# Mutational analysis of a minibinder against a YCII-related domain

Target, a YCII-related domain-containing protein from Pseudomonadota: MGEGMLFAIRFTDHPSEYNVRKQYLNPHLDWLKQKRGVVLAAGSLREKHNDQPVGALWVVKADHEEEALSIFSDDPFWIHDLRASVEVLSWNLAFEDMLNG

Starting minibinder, 74 residues: MRRRLEEGWSDRARRVFRRQLRLAQLVADRSGDEALARLAELAERGPGPDDPAAFNAELAEEIRAAARRRRRRR

The two are predicted to dock like this:
Amino acid sequence: MGEGMLFAIRFTDHPSEYNVRKQYLNPHLDWLKQKRGVVLAAGSLREKHNDQPVGALWVVKADHEEEALSIFSDDPFWIHDLRASVEVLSWNLAFEDMLNG
Amino acid sequence: MRRRLEEGWSDRARRVFRRQLRLAQLVADRSGDEALARLAELAERGPGPDDPAAFNAELAEEIRAAARRRRRRR
Repeated sequence: MGEGMLFAIRFTDHPSEYNVRKQYLNPHLDWLKQKRGVVLAAGSLREKHNDQPVGALWVVKADHEEEALSIFSDDPFWIHDLRASVEVLSWNLAFEDMLNG
Repeated sequence: MRRRLEEGWSDRARRVFRRQLRLAQLVADRSGDEALARLAELAERGPGPDDPAAFNAELAEEIRAAARRRRRRR
């Protein structure tokens, strides 16, 4: 990892905001496509017995925490109040090529 | 203060405004960006925007701009 740092971004979602997720899913996916190279991985999280997502986990590339924080500022899910909380933590690979295989 | 427009907003609009404002404050504190800090301060103490959705979008752009300015300055 030589170009920047990695951060994990953990979202939890409002449990009752089904309409926001349904309405803005396609705009959100389009937004993610525009962030390729910066948002390196993004996936929804679910509890064992629930098909509805409860949040998301992203891995992002940024030089500083404030850059990582700024990435999602215009995400349709953020703007339209799907996310109830966010945590941003530096994320360190155990060894440099672990994600590449 | 009796000038806060937030009191006429839906609960969702209020939450989104406050959350976006808090994100702006956090980025300003981390980056040291004066322009973003002043914008966040005015938004927090003032009557709130007439159109909170439009303001939240503008604030997102200012948040990203502050992060970009920090990167260039080192």

The site combined a hydrophobic centre (target Leu69, Phe72 and Trp78) with two acidic flanks, one at target Glu17 and Asp81 and the other at target Glu65, Glu66 and Glu67. Binder helix 2 laid Leu23 on the centre and extended arginines to both flanks, while helix 4 ran along target Ser70, Ser73 and Asp74. Residues belong to the binder unless marked as the target's.

Binding was never measured, and all structures and outcomes were computed predictions. Each variant was built from, and compared with, the best design so far, termed the current lead.

## The edges of the interface

The first variant carried alanine in place of Val16, which rested against target Asp81, and isoleucine in place of Ala53, which had no stable contact. Its predicted affinity was much higher than that of the starting design, and it became the current lead. Ala16 still met target Asp81, Ile53 reached target His80, and Arg12 gained contacts with target Glu17, Val20 and the His80 backbone, although Ala60 lost a backbone hydrogen bond. The smaller residue 16 may have let Arg12 settle closer while isoleucine filled a gap, but neither mutation was tested alone.

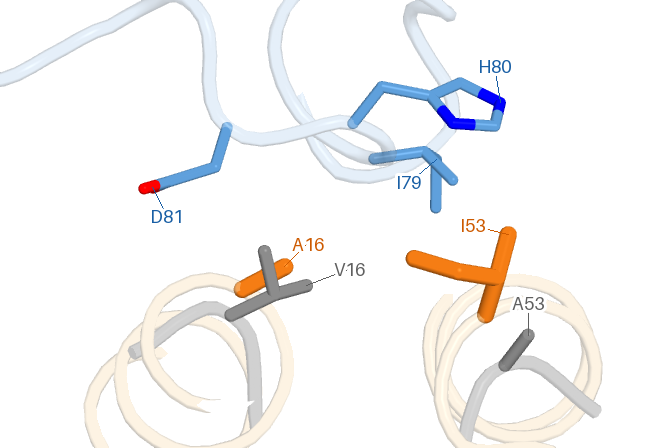
Alanine in place of Val16 and isoleucine in place of Ala53 (old side chains gray, new orange), with target Ile79, His80 and Asp81 (blue). Throughout, dashed lines are the polar contacts of just the one model drawn; only those that persist from model to model count as bonds in the text.

Next came leucine in place of Ser31, which touched target Glu66, and alanine in place of Ile53, which touched target His80. Relative to the current lead, the pair greatly weakened the modelled association. Leu31 had no lasting contact, Ala53 only grazed the target, and Arg12 lost its salt bridge to target Glu17. Both edges appeared to have loosened.

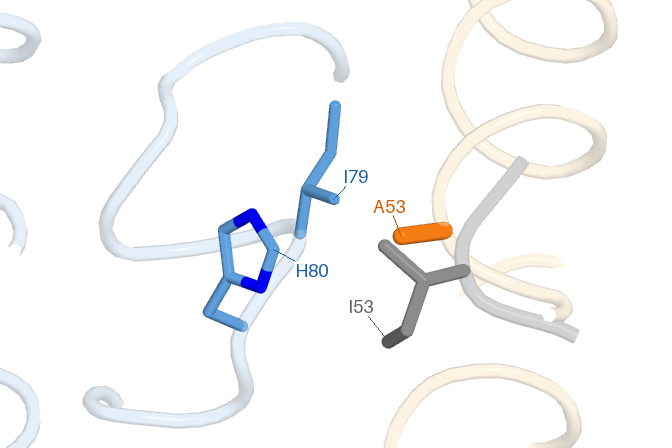
Alanine in place of Ile53, with target Ile79 and His80.

Histidine in place of Arg15, tyrosine in place of Arg19 and histidine in place of Arg71 altered residues that formed salt bridges with target Glu17, Asp81 or Glu67. With them came valine in place of Asn56, a neighbour of target Ile79. Predicted engagement of the target waned sharply. Tyr19 lay against target Trp78 and Val56 against target Ile79, but all three former arginine positions lost their salt bridges, suggesting that largely neutral rings were poor partners for these carboxylates.

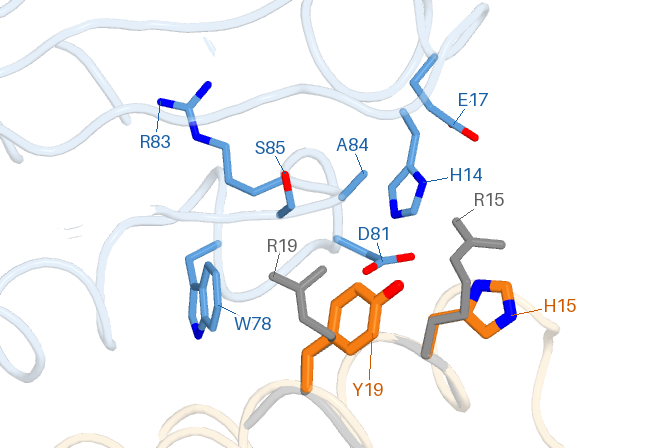
Tyrosine in place of Arg19 and histidine in place of Arg15, with target Glu17, Trp78 and Asp81.

Another variant had leucine in place of Arg12, asparagine in place of Ala16, tyrosine in place of Ser31 and leucine in place of Asn56, whose partners included target Glu17, Asp81, Glu66 and Ile79, respectively. Computed affinity showed a steep decline from the current lead. The binder could not be placed reliably, so new contacts were unknown, though leucine could not have supplied the charge of Arg12.

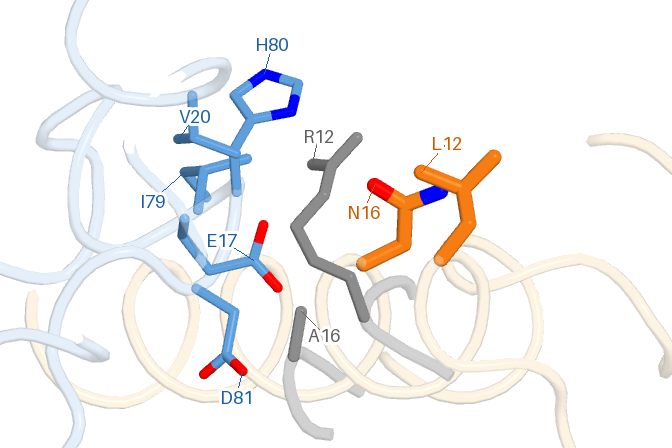
Leucine in place of Arg12 and asparagine in place of Ala16, overlaid on the earlier pose, with target Glu17, His80 and Asp81.

Tyrosine in place of Arg30, the salt-bridge partner of target Glu65, was paired with leucine in place of Ala60, which sat against target Ser73 and Asp74. Affinity seemed much lower than that of the current lead in the prediction. No dependable binding mode emerged; lost charge pairing and crowding at position 60 were both plausible causes.

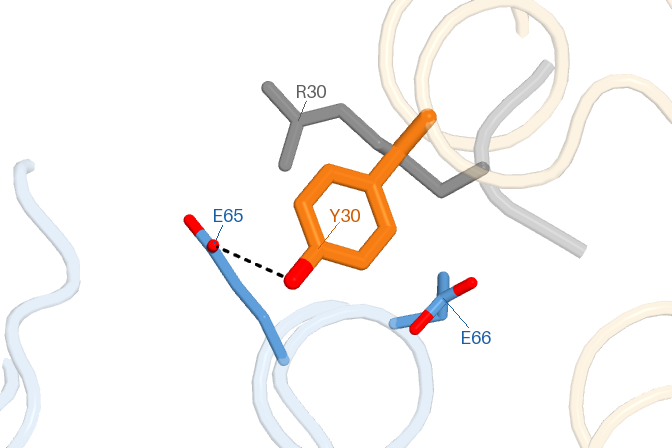
Tyrosine in place of Arg30, with target Glu65 and Glu66.

Three mutations then faced target Glu17 and Asp81: isoleucine in place of Arg12, valine in place of Arg15 and lysine in place of Arg19. A fourth put valine in place of Arg70, which paired with target Glu66. Together they greatly weakened the predicted association. Lys19 kept the salt bridge to target Asp81, but Ile12 and Val15 scarcely reached the surface, Val70 offered only packing, and Arg30 lost its bridge to target Glu65. Short apolar side chains probably lacked the reach and charge that these flanks favored.

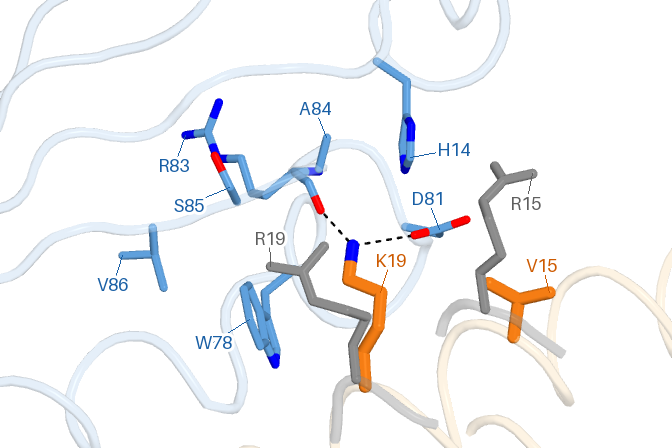
Lysine in place of Arg19 and valine in place of Arg15, with target His14, Trp78, Asp81 and Arg83.

## The centre and the face of helix 4

Histidine in place of Gln20 changed a residue hydrogen-bonded to target Trp78 and the target Ser73 backbone. It was combined with asparagine in place of both Arg30 and Ala60, and lysine in place of Arg70, whose partners included target Glu65, Ser73 and Glu66, respectively. Modelled engagement fell steeply. The binder's position was uncertain, perhaps partly because a rigid ring could not reproduce the hydrogen bonds of glutamine.

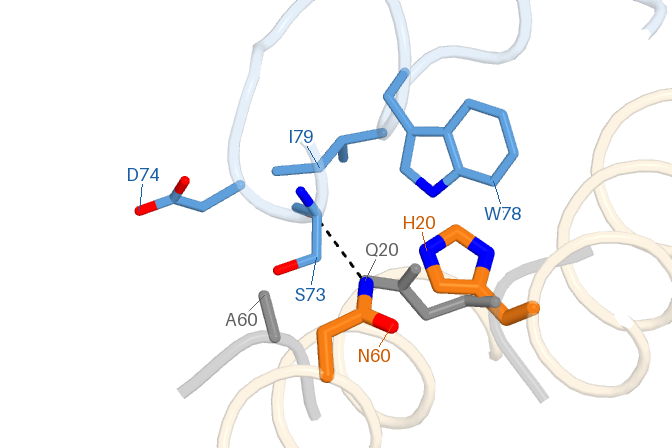
Asparagine in place of Ala60 and histidine in place of Gln20, with target Ser73, Asp74 and Trp78.

Alanine in place of Leu23, which spanned the hydrophobic centre, accompanied tyrosine in place of both Arg12 and Arg19, partners of target Glu17 and Asp81, and methionine in place of Asn56, beside target Ile79. The predicted result was a large decline in affinity from the current lead. No convincing complex formed, plausibly because central packing and flanking charge were removed together.

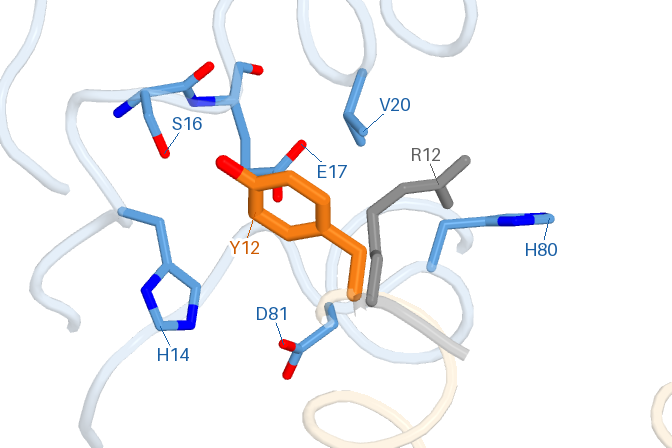
Tyrosine in place of Arg12, overlaid on the earlier pose, with target Glu17, Val20 and His80.

Helix 4 next received isoleucine in place of Asn56, valine in place of Ala60, glutamine in place of Arg64 and asparagine in place of Arg70, at contacts with target Ile79, Ser73, Ser70 and Glu66, respectively. Expected affinity was far lower than that of the current lead. The contacts could not be resolved, but a branched residue at position 60 may have held the helix off the target.

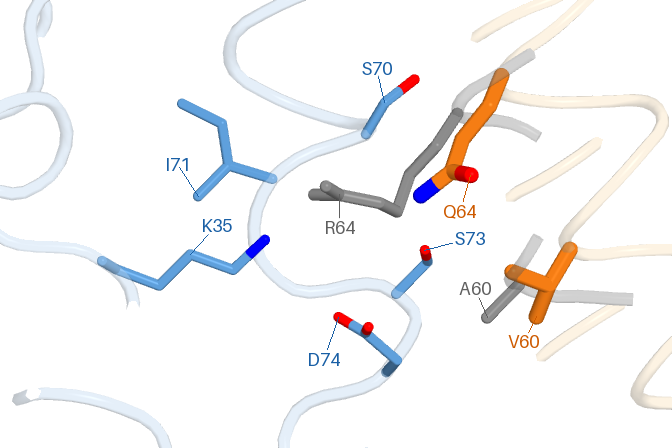
Glutamine in place of Arg64 and valine in place of Ala60, with target Lys35, Ser70, Ser73 and Asp74.

Tyrosine in place of the central Leu23 was tested with histidine in place of Arg12, arginine in place of Ala16 and asparagine in place of Arg70, which met target Glu17, Asp81 and Glu66, respectively. These mutations severely weakened the computed association. No orientation was well supported; the larger residues at 16 and 23 may not have fitted.

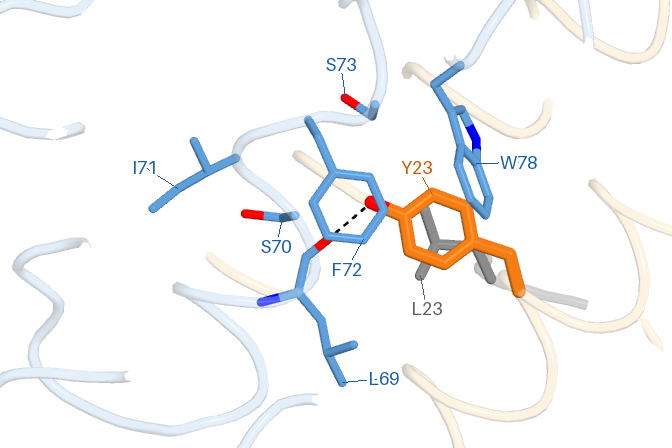
Tyrosine in place of Leu23, with target Leu69, Phe72, Ser73 and Trp78.

The following variant had lysine in place of Arg19, which contacted target Trp78, Asp81, Arg83 and Ala84, and leucine in place of Arg2, which had no steady partner. It also had leucine in place of Ala57, which grazed target Ile79, and valine in place of Ala67, which touched target Glu67. Predicted engagement intensified, and all four mutations were carried forward as the current lead. Leu57 packed against target Ile79 as Asn56 withdrew, Val67 covered target Glu66 and Glu67, and Val27 reached target Leu69. Lys19 kept all its partners except target Ala84. Fuller packing along helix 4 was a likely explanation, although no mutation was isolated.

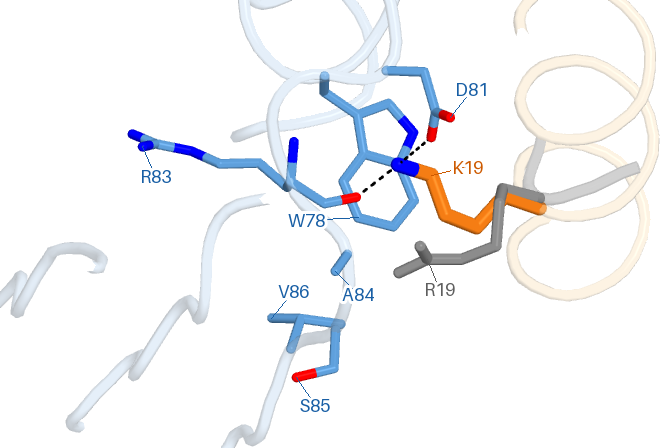
Lysine in place of Arg19, with target Trp78, Asp81, Arg83 and Ala84.

On this background, isoleucine in place of Lys19 and leucine in place of Val27 altered contacts with target Asp81 and Leu69, while leucine in place of Ala60 and glutamine in place of Ile63 altered two with target Ser73. Computed affinity dropped far below that of the current lead. The model gave no trustworthy arrangement, possibly reflecting lost charge at 19 and added bulk at 60.

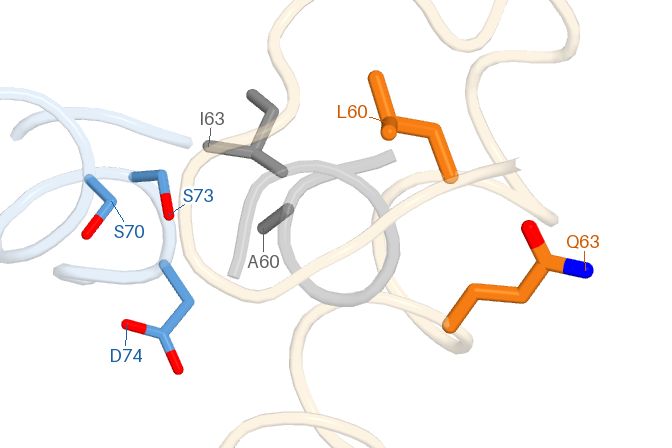
Leucine in place of Ala60 and glutamine in place of Ile63, overlaid on the earlier pose, with target Ser70, Ser73 and Asp74.

Leucine in place of Ala16 and valine in place of Ile53 changed residues that now only brushed the region around target Ile79. They were joined by phenylalanine in place of Leu26, on target Leu69, and tyrosine in place of Ile63, on target Ser70 and Ser73. Predicted affinity was much lower. The interface was undefined, and the aromatic rings may have been too large for spaces suited to aliphatic side chains.

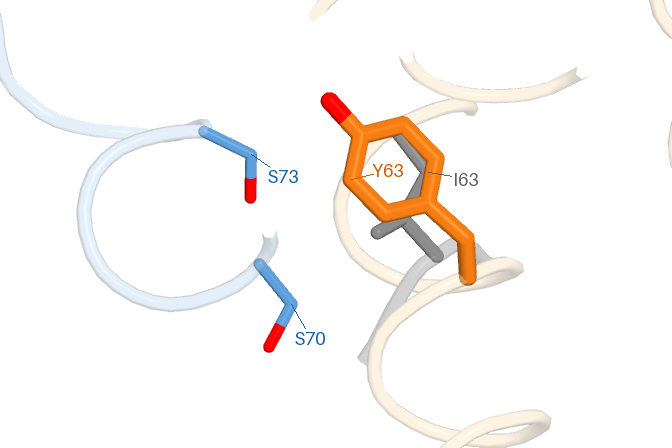
Tyrosine in place of Ile63, with target Ser70 and Ser73.

## Around target Glu66 and Ser70

Proline in place of Arg4, which had no regular target contact, was combined with alanine in place of Ser31, beside target Glu66. Relative to the current lead, the pair weakened the modelled association. Neither new residue held a contact, although Arg70 gained one with target Glu66. Loss of the serine contact or disturbance of helix 1 by proline could have been responsible.

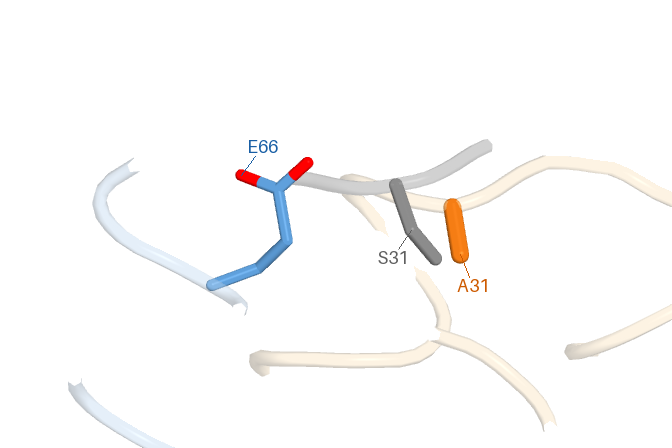
Alanine in place of Ser31, with target Glu66.

Histidine was then put in place of both Ser31, at target Glu66, and Ile63, at target Ser70 and Ser73. Expected engagement waned greatly. The binder found no reliable position, perhaps because polar rings fitted poorly where the helices lay close to the target.

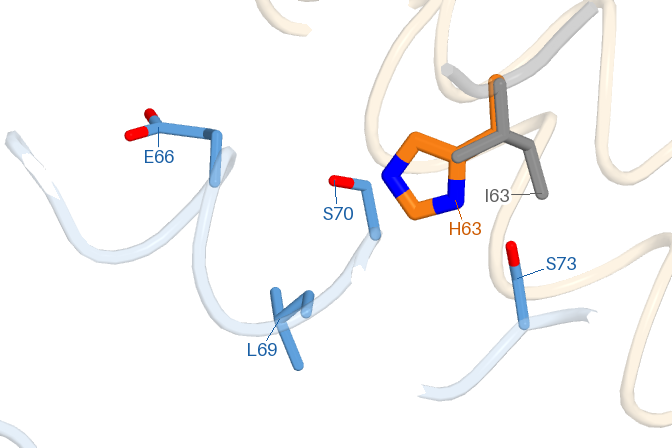
Histidine in place of Ile63, with target Glu66, Leu69, Ser70 and Ser73.

## Around target Trp78 and Asp81, and the binder loops

One variant combined leucine in place of Ala16 and arginine in place of Lys19, both near target Asp81, with valine in place of Arg64, now bridged to target Asp74, and isoleucine in place of Val67, on target Glu66 and Glu67. Predicted affinity showed a large decline. Leu16 pressed on target Asp81 and Ile67 kept both neighbours, but positions 19 and 64 lost their salt bridges. Since arginine at 19 had formed its bridge before, Leu16 may have disturbed the local geometry.

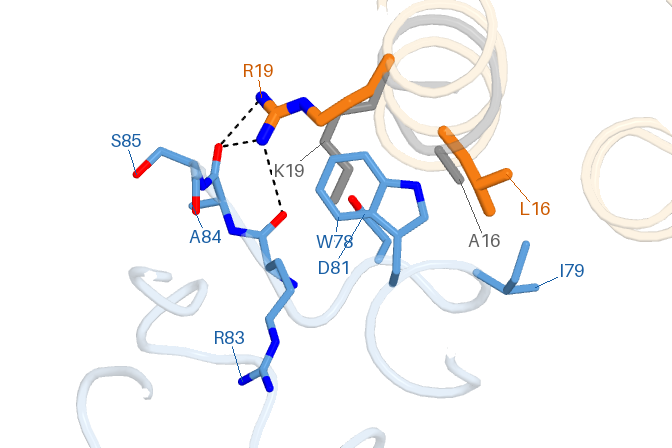
Arginine in place of Lys19 and leucine in place of Ala16, with target Trp78, Ile79 and Asp81.

Leucine in place of Ala16 recurred with isoleucine in place of Lys19, again at target Asp81, plus asparagine in place of Arg30, at target Glu65, and threonine in place of Ala60, at target Ser73 and Asp74. Modelled affinity was far lower than that of the current lead. No clear binding mode remained, consistent with the removal of two salt-bridging residues and the enlargement of two small ones.

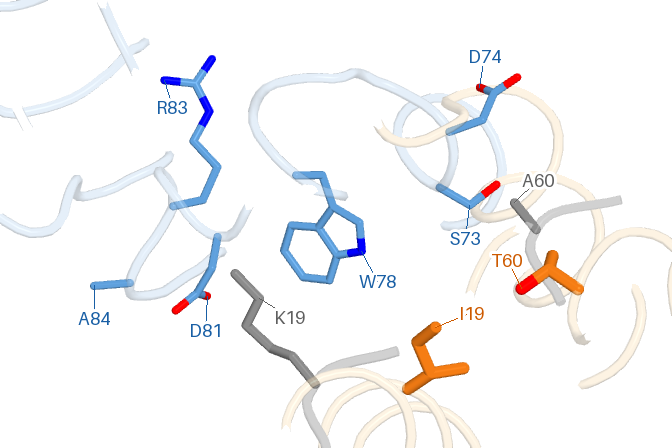
Isoleucine in place of Lys19 and threonine in place of Ala60, overlaid on the earlier pose, with target Ser73, Asp74, Trp78 and Asp81.

Arginine in place of Lys19 and lysine in place of Arg64 exchanged the cations facing target Asp81 and Asp74. Alongside were valine in place of Leu23, on the hydrophobic centre, and leucine in place of Ile63, on target Ser70 and Ser73. The set weakened the predicted association. Both salt bridges survived, but Val23 reached only target Trp78 and Leu63 made marginal contact. Thinner packing probably contributed, as may the like charges brought together: Lys64 with target Lys35, and Glu61 with target Asp74.

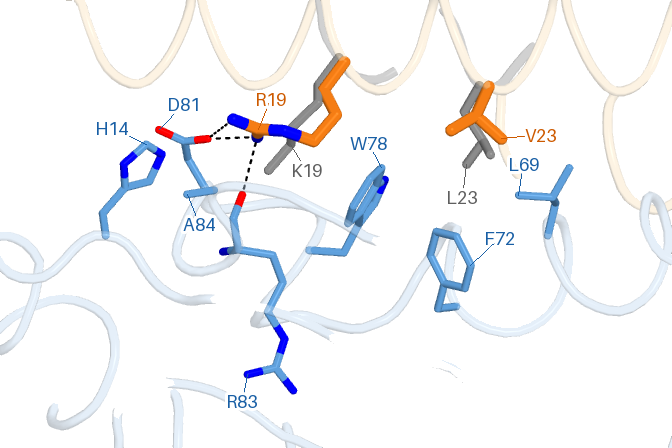
Arginine in place of Lys19 and valine in place of Leu23, with target Leu69, Phe72, Trp78 and Asp81.

Glutamate in place of Trp9 and asparagine in place of Asp51 changed loop residues without stable target contacts. Computed engagement waned. Neither new residue gained a partner, while Ser31 and Arg64 lost packing against target Glu66 and Asp74, respectively. Contacts at the mutated positions did not explain the result.

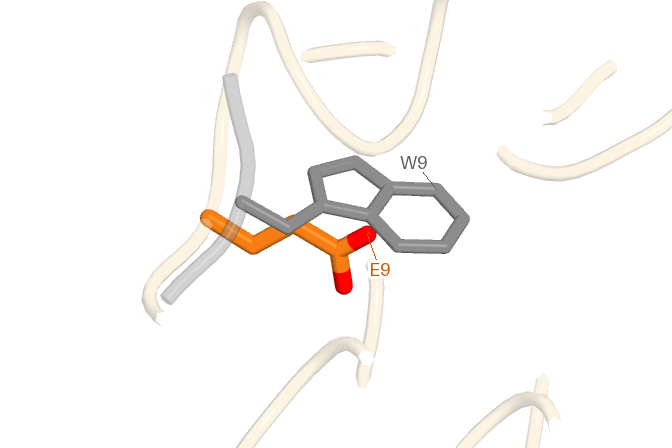
Glutamate in place of Trp9, with no target residue near enough to be drawn.

## Requirements of the site

The best design, predicted to bind far better than the start, carried leucine in place of Arg2, alanine in place of Val16, lysine in place of Arg19, isoleucine in place of Ala53, leucine in place of Ala57 and valine in place of Ala67.

Final sequence: MLRRLEEGWSDRARRAFRKQLRLAQLVADRSGDEALARLAELAERGPGPDDPIAFNLELAEEIRAAVRRRRRRR

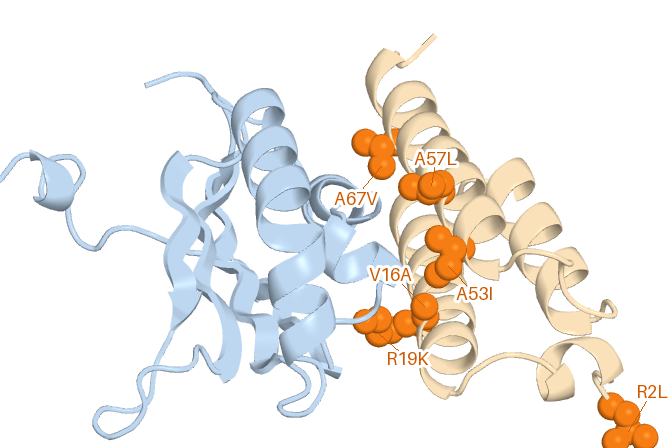
The final complex, with the target pale blue, the binder pale orange and side chains differing from the start as orange spheres.

Because mutations always came in groups, preferences at single positions remained inferences. The predictions favored an aliphatic core, with Leu23 across the hydrophobic centre, Leu26 and Val27 on target Leu69, and Ile63 on target Ser70 and Ser73, beside the hydrogen bonds of Gln20. Around it they favored long cationic side chains: Arg12, Arg15 and lysine or arginine at 19 toward target Glu17 and Asp81, and Arg30, Arg64 and Arg71 toward target Glu65, Asp74 and Glu67, respectively. Moderate apolar bulk appeared useful at 53, 57 and 67, whereas alanine was preferred at 16 and 60, and serine at 31. The predictions argued against neutralizing the flanking charges, shortening Leu23, placing aromatic rings in the core, or enlarging Ala16 or Ala60.